# Designing a minibinder for a ParM domain

The starting design is a 79-residue minibinder. Its first strand pairs with a strand of the target, a ParM domain-containing plasmid segregation protein from Enterobacterales, and its second helix lies alongside.

Target sequence: MTRADEIEDIASFESSLVIDLGGTTLDVASITGQLEQISKVKGFDRIGCSIVYDEISRYLESEKLNTSNAYIHHLVDNRHDKSALKVAEDKRDGVFDAVNSAVQKLQSKVIRAVTQVEERPHNVFFLVGEVHISSKQLFVNILKRLKLSW

Starting design: MVIFIAGNYVEIAELGRRRRIEVNGWTRESVRRVMREFLEFLREALEDEREKGELNRRVVLNYANAYRILYRLLLRRAQ

Here is the predicted structure of the unmutated complex.
């Protein structure tokens, strides 16, 4: 049983992590390297982009503001620049905080779920649908946790 | 290797190289084009590893695995 070198080779390149963030579910799969065997699959119901839209929508509604998906998309896209938010001055701070809190909540849930599946993948595939919840920042944060660079 | 797959593009990063491949709709033809560009990216990354004296069997197999996985993922979008 002299497979140490081959075992090291397998371990050093075999894992790929596929992260599919949908509207209502997150699917994470770890795929074993050259054999292309799925080693772990985990679905997470109620982790999805809708968390962000639902929380922001509830806040906007409580402030009697526009709750359209297009408006929420604008808020999420510009969440790093408070002055770029198209909102009345007296509501700007509250909206800014609510949007960033919702996004951070999604990011924390995704990062926690991903690390349950694989800690040190060699390849990461991050899939998003048509809903754009600032996925690049989330992607960068996930990569930092997995000790990969973008 | 890190790959971000969106509705209208694929972005790939490895060894300080980054490539963004724009896509106008997911069809079998656009998938073939993306895979062709990805193969070109992989060849460049392999040359970087070779120049650094770091090219070995593990690197080649890992890139081949990434190629196959990306192909499968993109084919699902084209169907």

All structures and binding effects here, however plausible, are predictions rather than measurements. Each variant is compared with the baseline, the best design so far. Residues belong to the binder unless marked as the target's.

## R58Y/N65Y

Problem: What does R58Y/N65Y do to the second helix?

Solution: It ranks about the same, so the baseline stays. Y58 only grazes target F13, where arginine packed. Y65 trades a hydrogen bond to the backbone of target G33 for packing against target G33 and Q34.

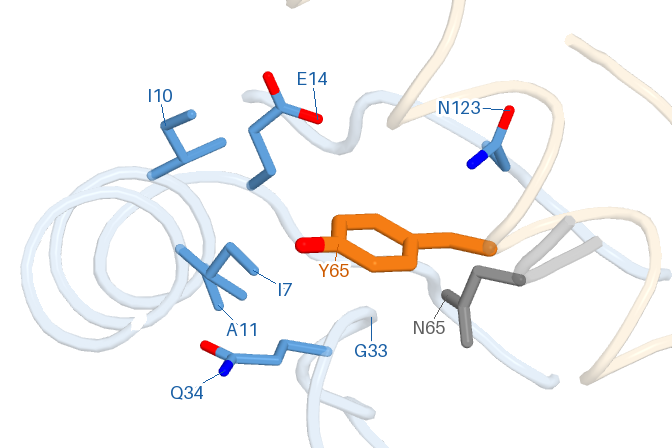
N65Y near target G33 and Q34, with the old side chain gray, the new one orange and target residues blue. Here and below, any dashes link polar atoms that lie close in one sampled model; the discussion ignores those that don't recur across predictions.

## M1Q/I3R

Problem: How does the first strand take M1Q/I3R?

Solution: The variant ranks far worse and is dropped. No reliable binding arrangement emerges. Both original residues make backbone hydrogen bonds to the target strand, and I3 touches target F125, a greasy surface that may suit arginine poorly.

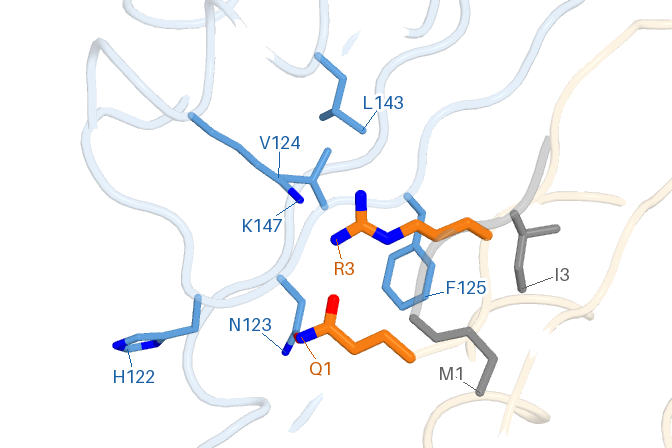
I3R and M1Q beside target H122, N123, V124 and F125.

## I5L/Y9K

Problem: Does I5L/Y9K change the ranking?

Solution: It scores level with the baseline and is not kept. Leucine, similarly hydrophobic, preserves the backbone bonds to target F126 and V128 and the contact with target L127. K9 gives up only a faint touch on target K136.

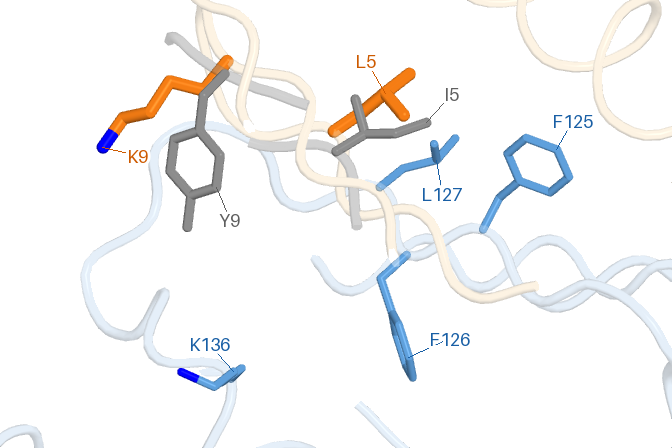
I5L and Y9K with target F126, L127 and K136.

## Y9D/L70F

Problem: What follows from Y9D/L70F?

Solution: Predicted binding hardly moves, and the baseline stands. F70 rests on target F125 as leucine did, while D9 finds no lasting partner. R72 gains a contact with target E36, but L73 loses one with target V18.

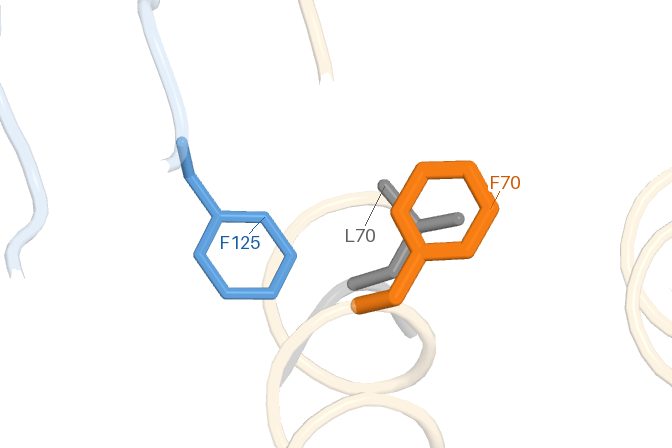
L70F next to target F125.

## M1L/I5R

Problem: How does M1L/I5R fare?

Solution: It is predicted to bind worse and is discarded. Both positions keep their strand pairing, though L1 loses a hydrogen bond to target N123. R5 brings a charge against hydrophobic target L127, a plausible cost that cannot be separated from M1L.

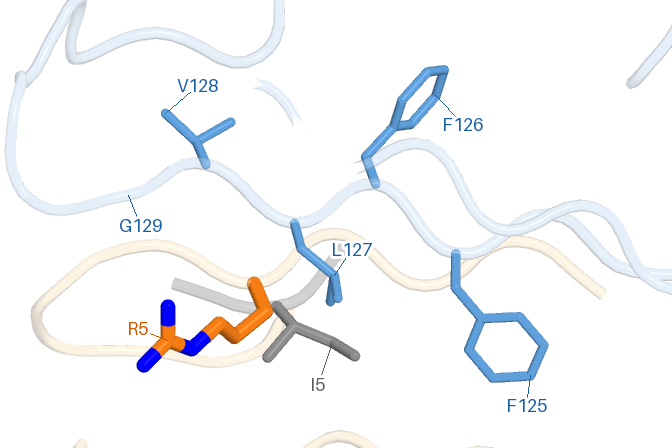
I5R beside target F126, L127 and V128.

## R57A/R72L

Problem: What happens when R57A/R72L removes two charges?

Solution: The ranking is essentially unchanged, as is the baseline. R57 has no persistent target contact and R72 only brushes target E36, so there is probably little to lose.

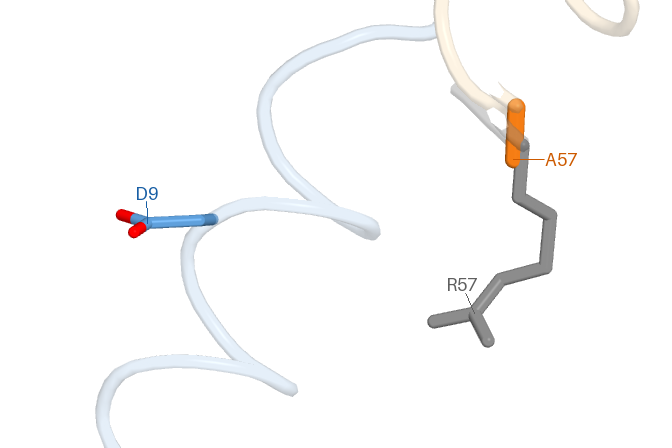
R57A with target D9.

## V2H/I69W

Problem: What is the effect of V2H/I69W?

Solution: The variant scores below the baseline and is set aside. The larger, more polar H2 keeps target L143, L148 and W150 but loses F139. W69 still meets target I31 and F125, while neighboring L70 loses the latter. Crowding at either site could be responsible.

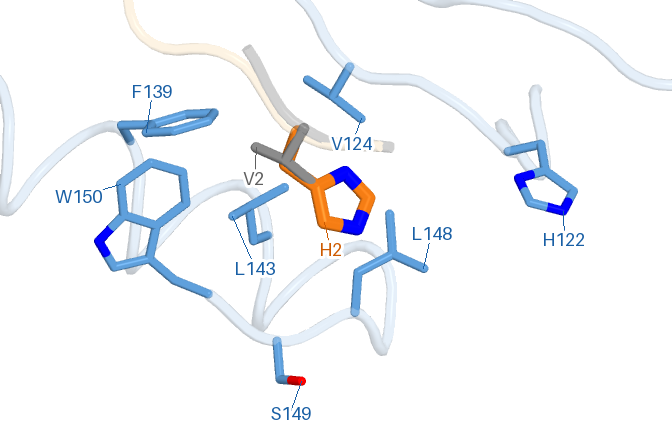
V2H among target F139, L143, L148 and W150.

## Y9D/A13S

Problem: Does Y9D/A13S matter to the second strand?

Solution: It ranks alongside the baseline and is not adopted. Serine, barely larger than alanine, still sits against target W150. D9 again makes no sustained contact.

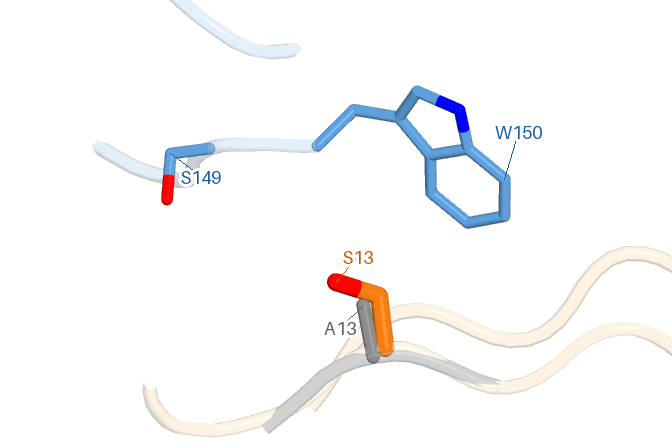
A13S beside target S149 and W150.

## F4Y/R68V

Problem: Where does F4Y/R68V rank?

Solution: It comes out about even, leaving the baseline in place. Y4 keeps most of phenylalanine's neighbors, including target F126, V128 and F139, and exchanges target S135 for W150. V68 forfeits only a marginal contact with target Q34.

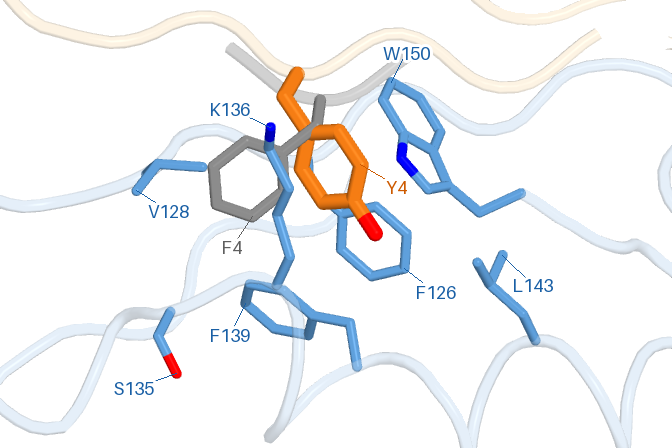
F4Y among target F126, V128, F139 and W150.

## V2L/E11D

Problem: What comes of the conservative pair V2L/E11D?

Solution: It is predicted to destabilize the complex and is rejected. The shorter D11 retains the salt bridge to target K136 and the contact with target W150. L2 gains target V124 but loses F139 and L148, hinting that a longer side chain fits awkwardly.

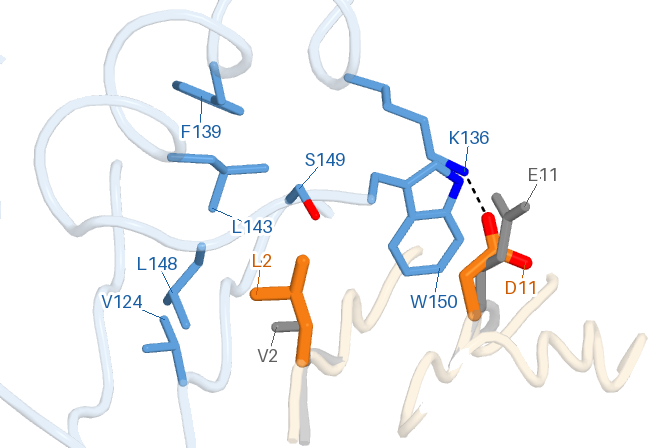
V2L and E11D with target V124, K136, F139 and W150.

## E11W/A13I

Problem: How does the interface respond to E11W/A13I?

Solution: Predicted binding is far worse, so the baseline remains. Neither new residue holds a target contact: the salt bridge to target K136 disappears, and both positions leave target W150. Lost charge pairing, added bulk or both may explain the drop.

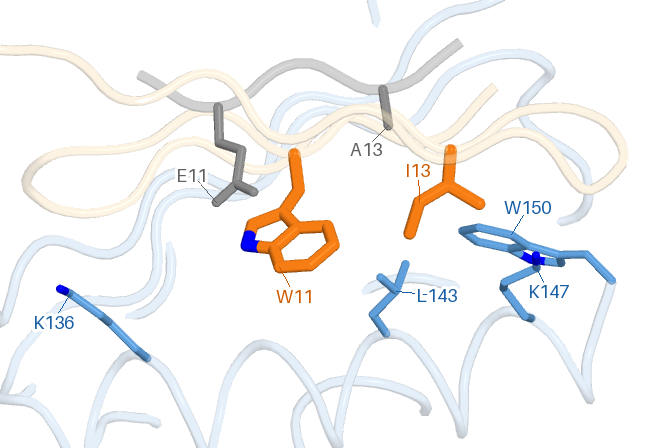
E11W and A13I near target K136 and W150.

## A6Y/A13H

Problem: What does A6Y/A13H bring?

Solution: The variant scores much like the baseline and is not retained. Y6 reaches from its loop onto target V128, which alanine scarcely met, but F4 loses that contact. H13 stays against target W150, so position 13 need not be tiny.

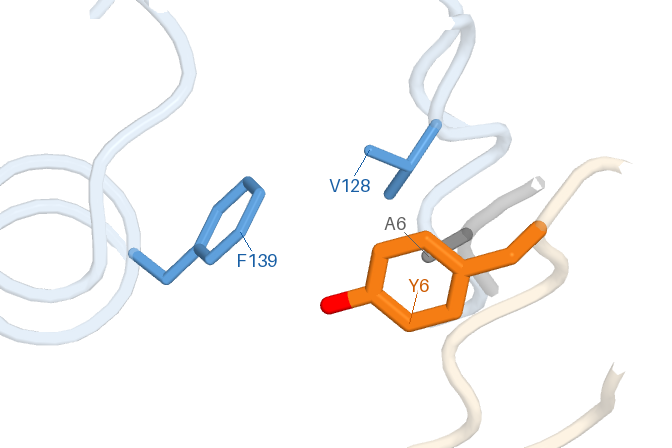
A6Y with target V128 and F139.

## V2A/F4L

Problem: What does V2A/F4L do to the first strand?

Solution: It is predicted to bind better and becomes the baseline. A2 keeps target F139, L143 and W150, losing L148. L4 keeps target F126, V128 and F139, losing S135 and K136. Fewer contacts do not explain the gain, though smaller hydrophobic side chains may let the strand settle more comfortably.

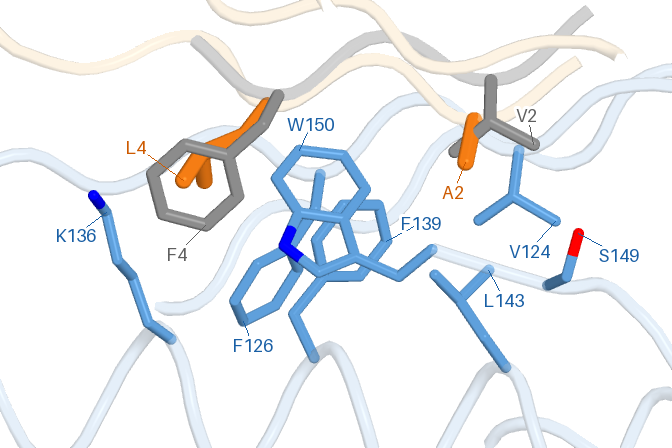
V2A and F4L among target F126, F139, L143 and W150.

## E11D/R20L

Problem: How does E11D/R20L compare?

Solution: It scores far below the baseline and is dropped. The binder has no dependable placement. In the baseline, E11 pairs with target K136, and R20 lies near that like charge. Since D11 kept the bridge earlier, losing R20 may matter, but the background also differs.

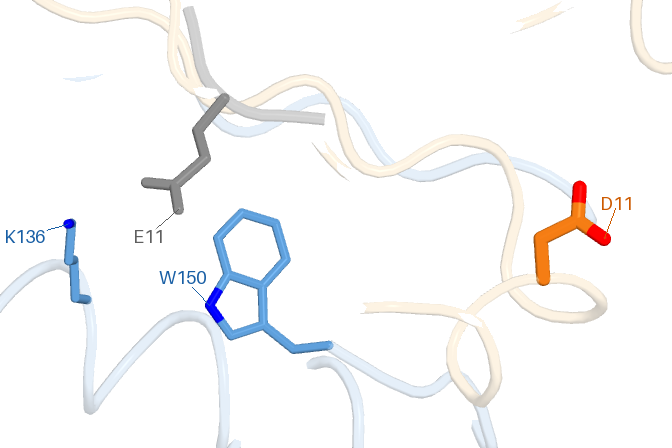
E11D near target K136 and W150, with the variant laid onto the earlier design's pose.

## R32E/A66N

Problem: What results from R32E/A66N in the helices?

Solution: The variant ranks better, and both substitutions are carried forward. Where alanine barely reached target N123 and F125, N66 packs against both and hydrogen bonds to the asparagine. That is the likelier source of the gain, although E32, which like R32 has no steady target contact, could act indirectly.

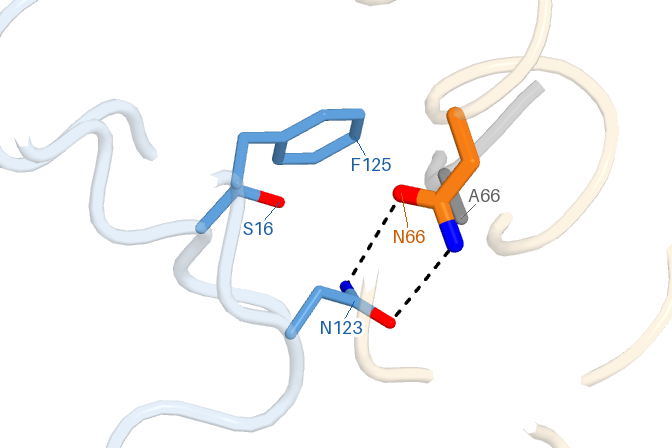
A66N beside target S16, N123 and F125.

## E11K/R58M

Problem: What is the outcome of E11K/R58M?

Solution: It ranks far worse and is not kept. The complex cannot be modelled with confidence. The substitutions remove the charge pairing behind two baseline salt bridges, E11 with target K136 and R58 with target D9, and K11 may also repel the target's lysine.

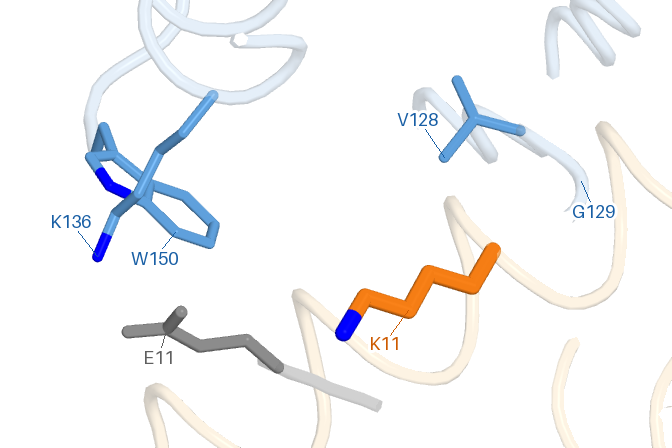
E11K near target K136 and W150, with the variant laid onto the earlier design's pose.

## The final design

The best design carries V2A/F4L/R32E/A66N. It ranks far better than the start, with a confidently predicted interface.

Final sequence: MAILIAGNYVEIAELGRRRRIEVNGWTRESVERVMREFLEFLREALEDEREKGELNRRVVLNYANNYRILYRLLLRRAQ

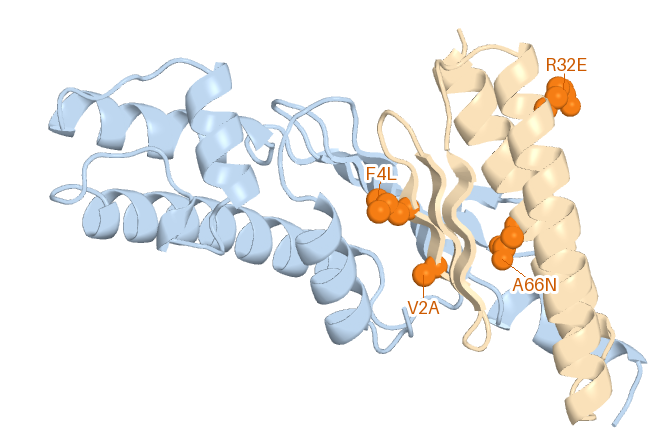
The final complex, with the target pale blue, the binder pale orange and side chains that differ from the start as orange spheres.

## What the target wants

The predictions favor a first strand whose positions 1, 3 and 5 pair through their backbones with target H122, V124, F126 and V128. Hydrophobic side chains at 3 and 5 cover target F125 and L127, while alanine at 2 and leucine at 4 suit the patch around target F139, L143 and W150.

They also favor glutamate at 11, facing target K136. Along the second helix, the preferred design has arginine at 58 for target D9, asparagines at 62 and 66 for target N123, and hydrophobic residues at 69 and 73 against target F125.

Substitutions were tested in pairs, so individual blame is uncertain. Still, the predictions argue against arginine at 3 or 5, residues larger than valine at 2, replacing E11, and the pairs containing A13I, R20L or I69W.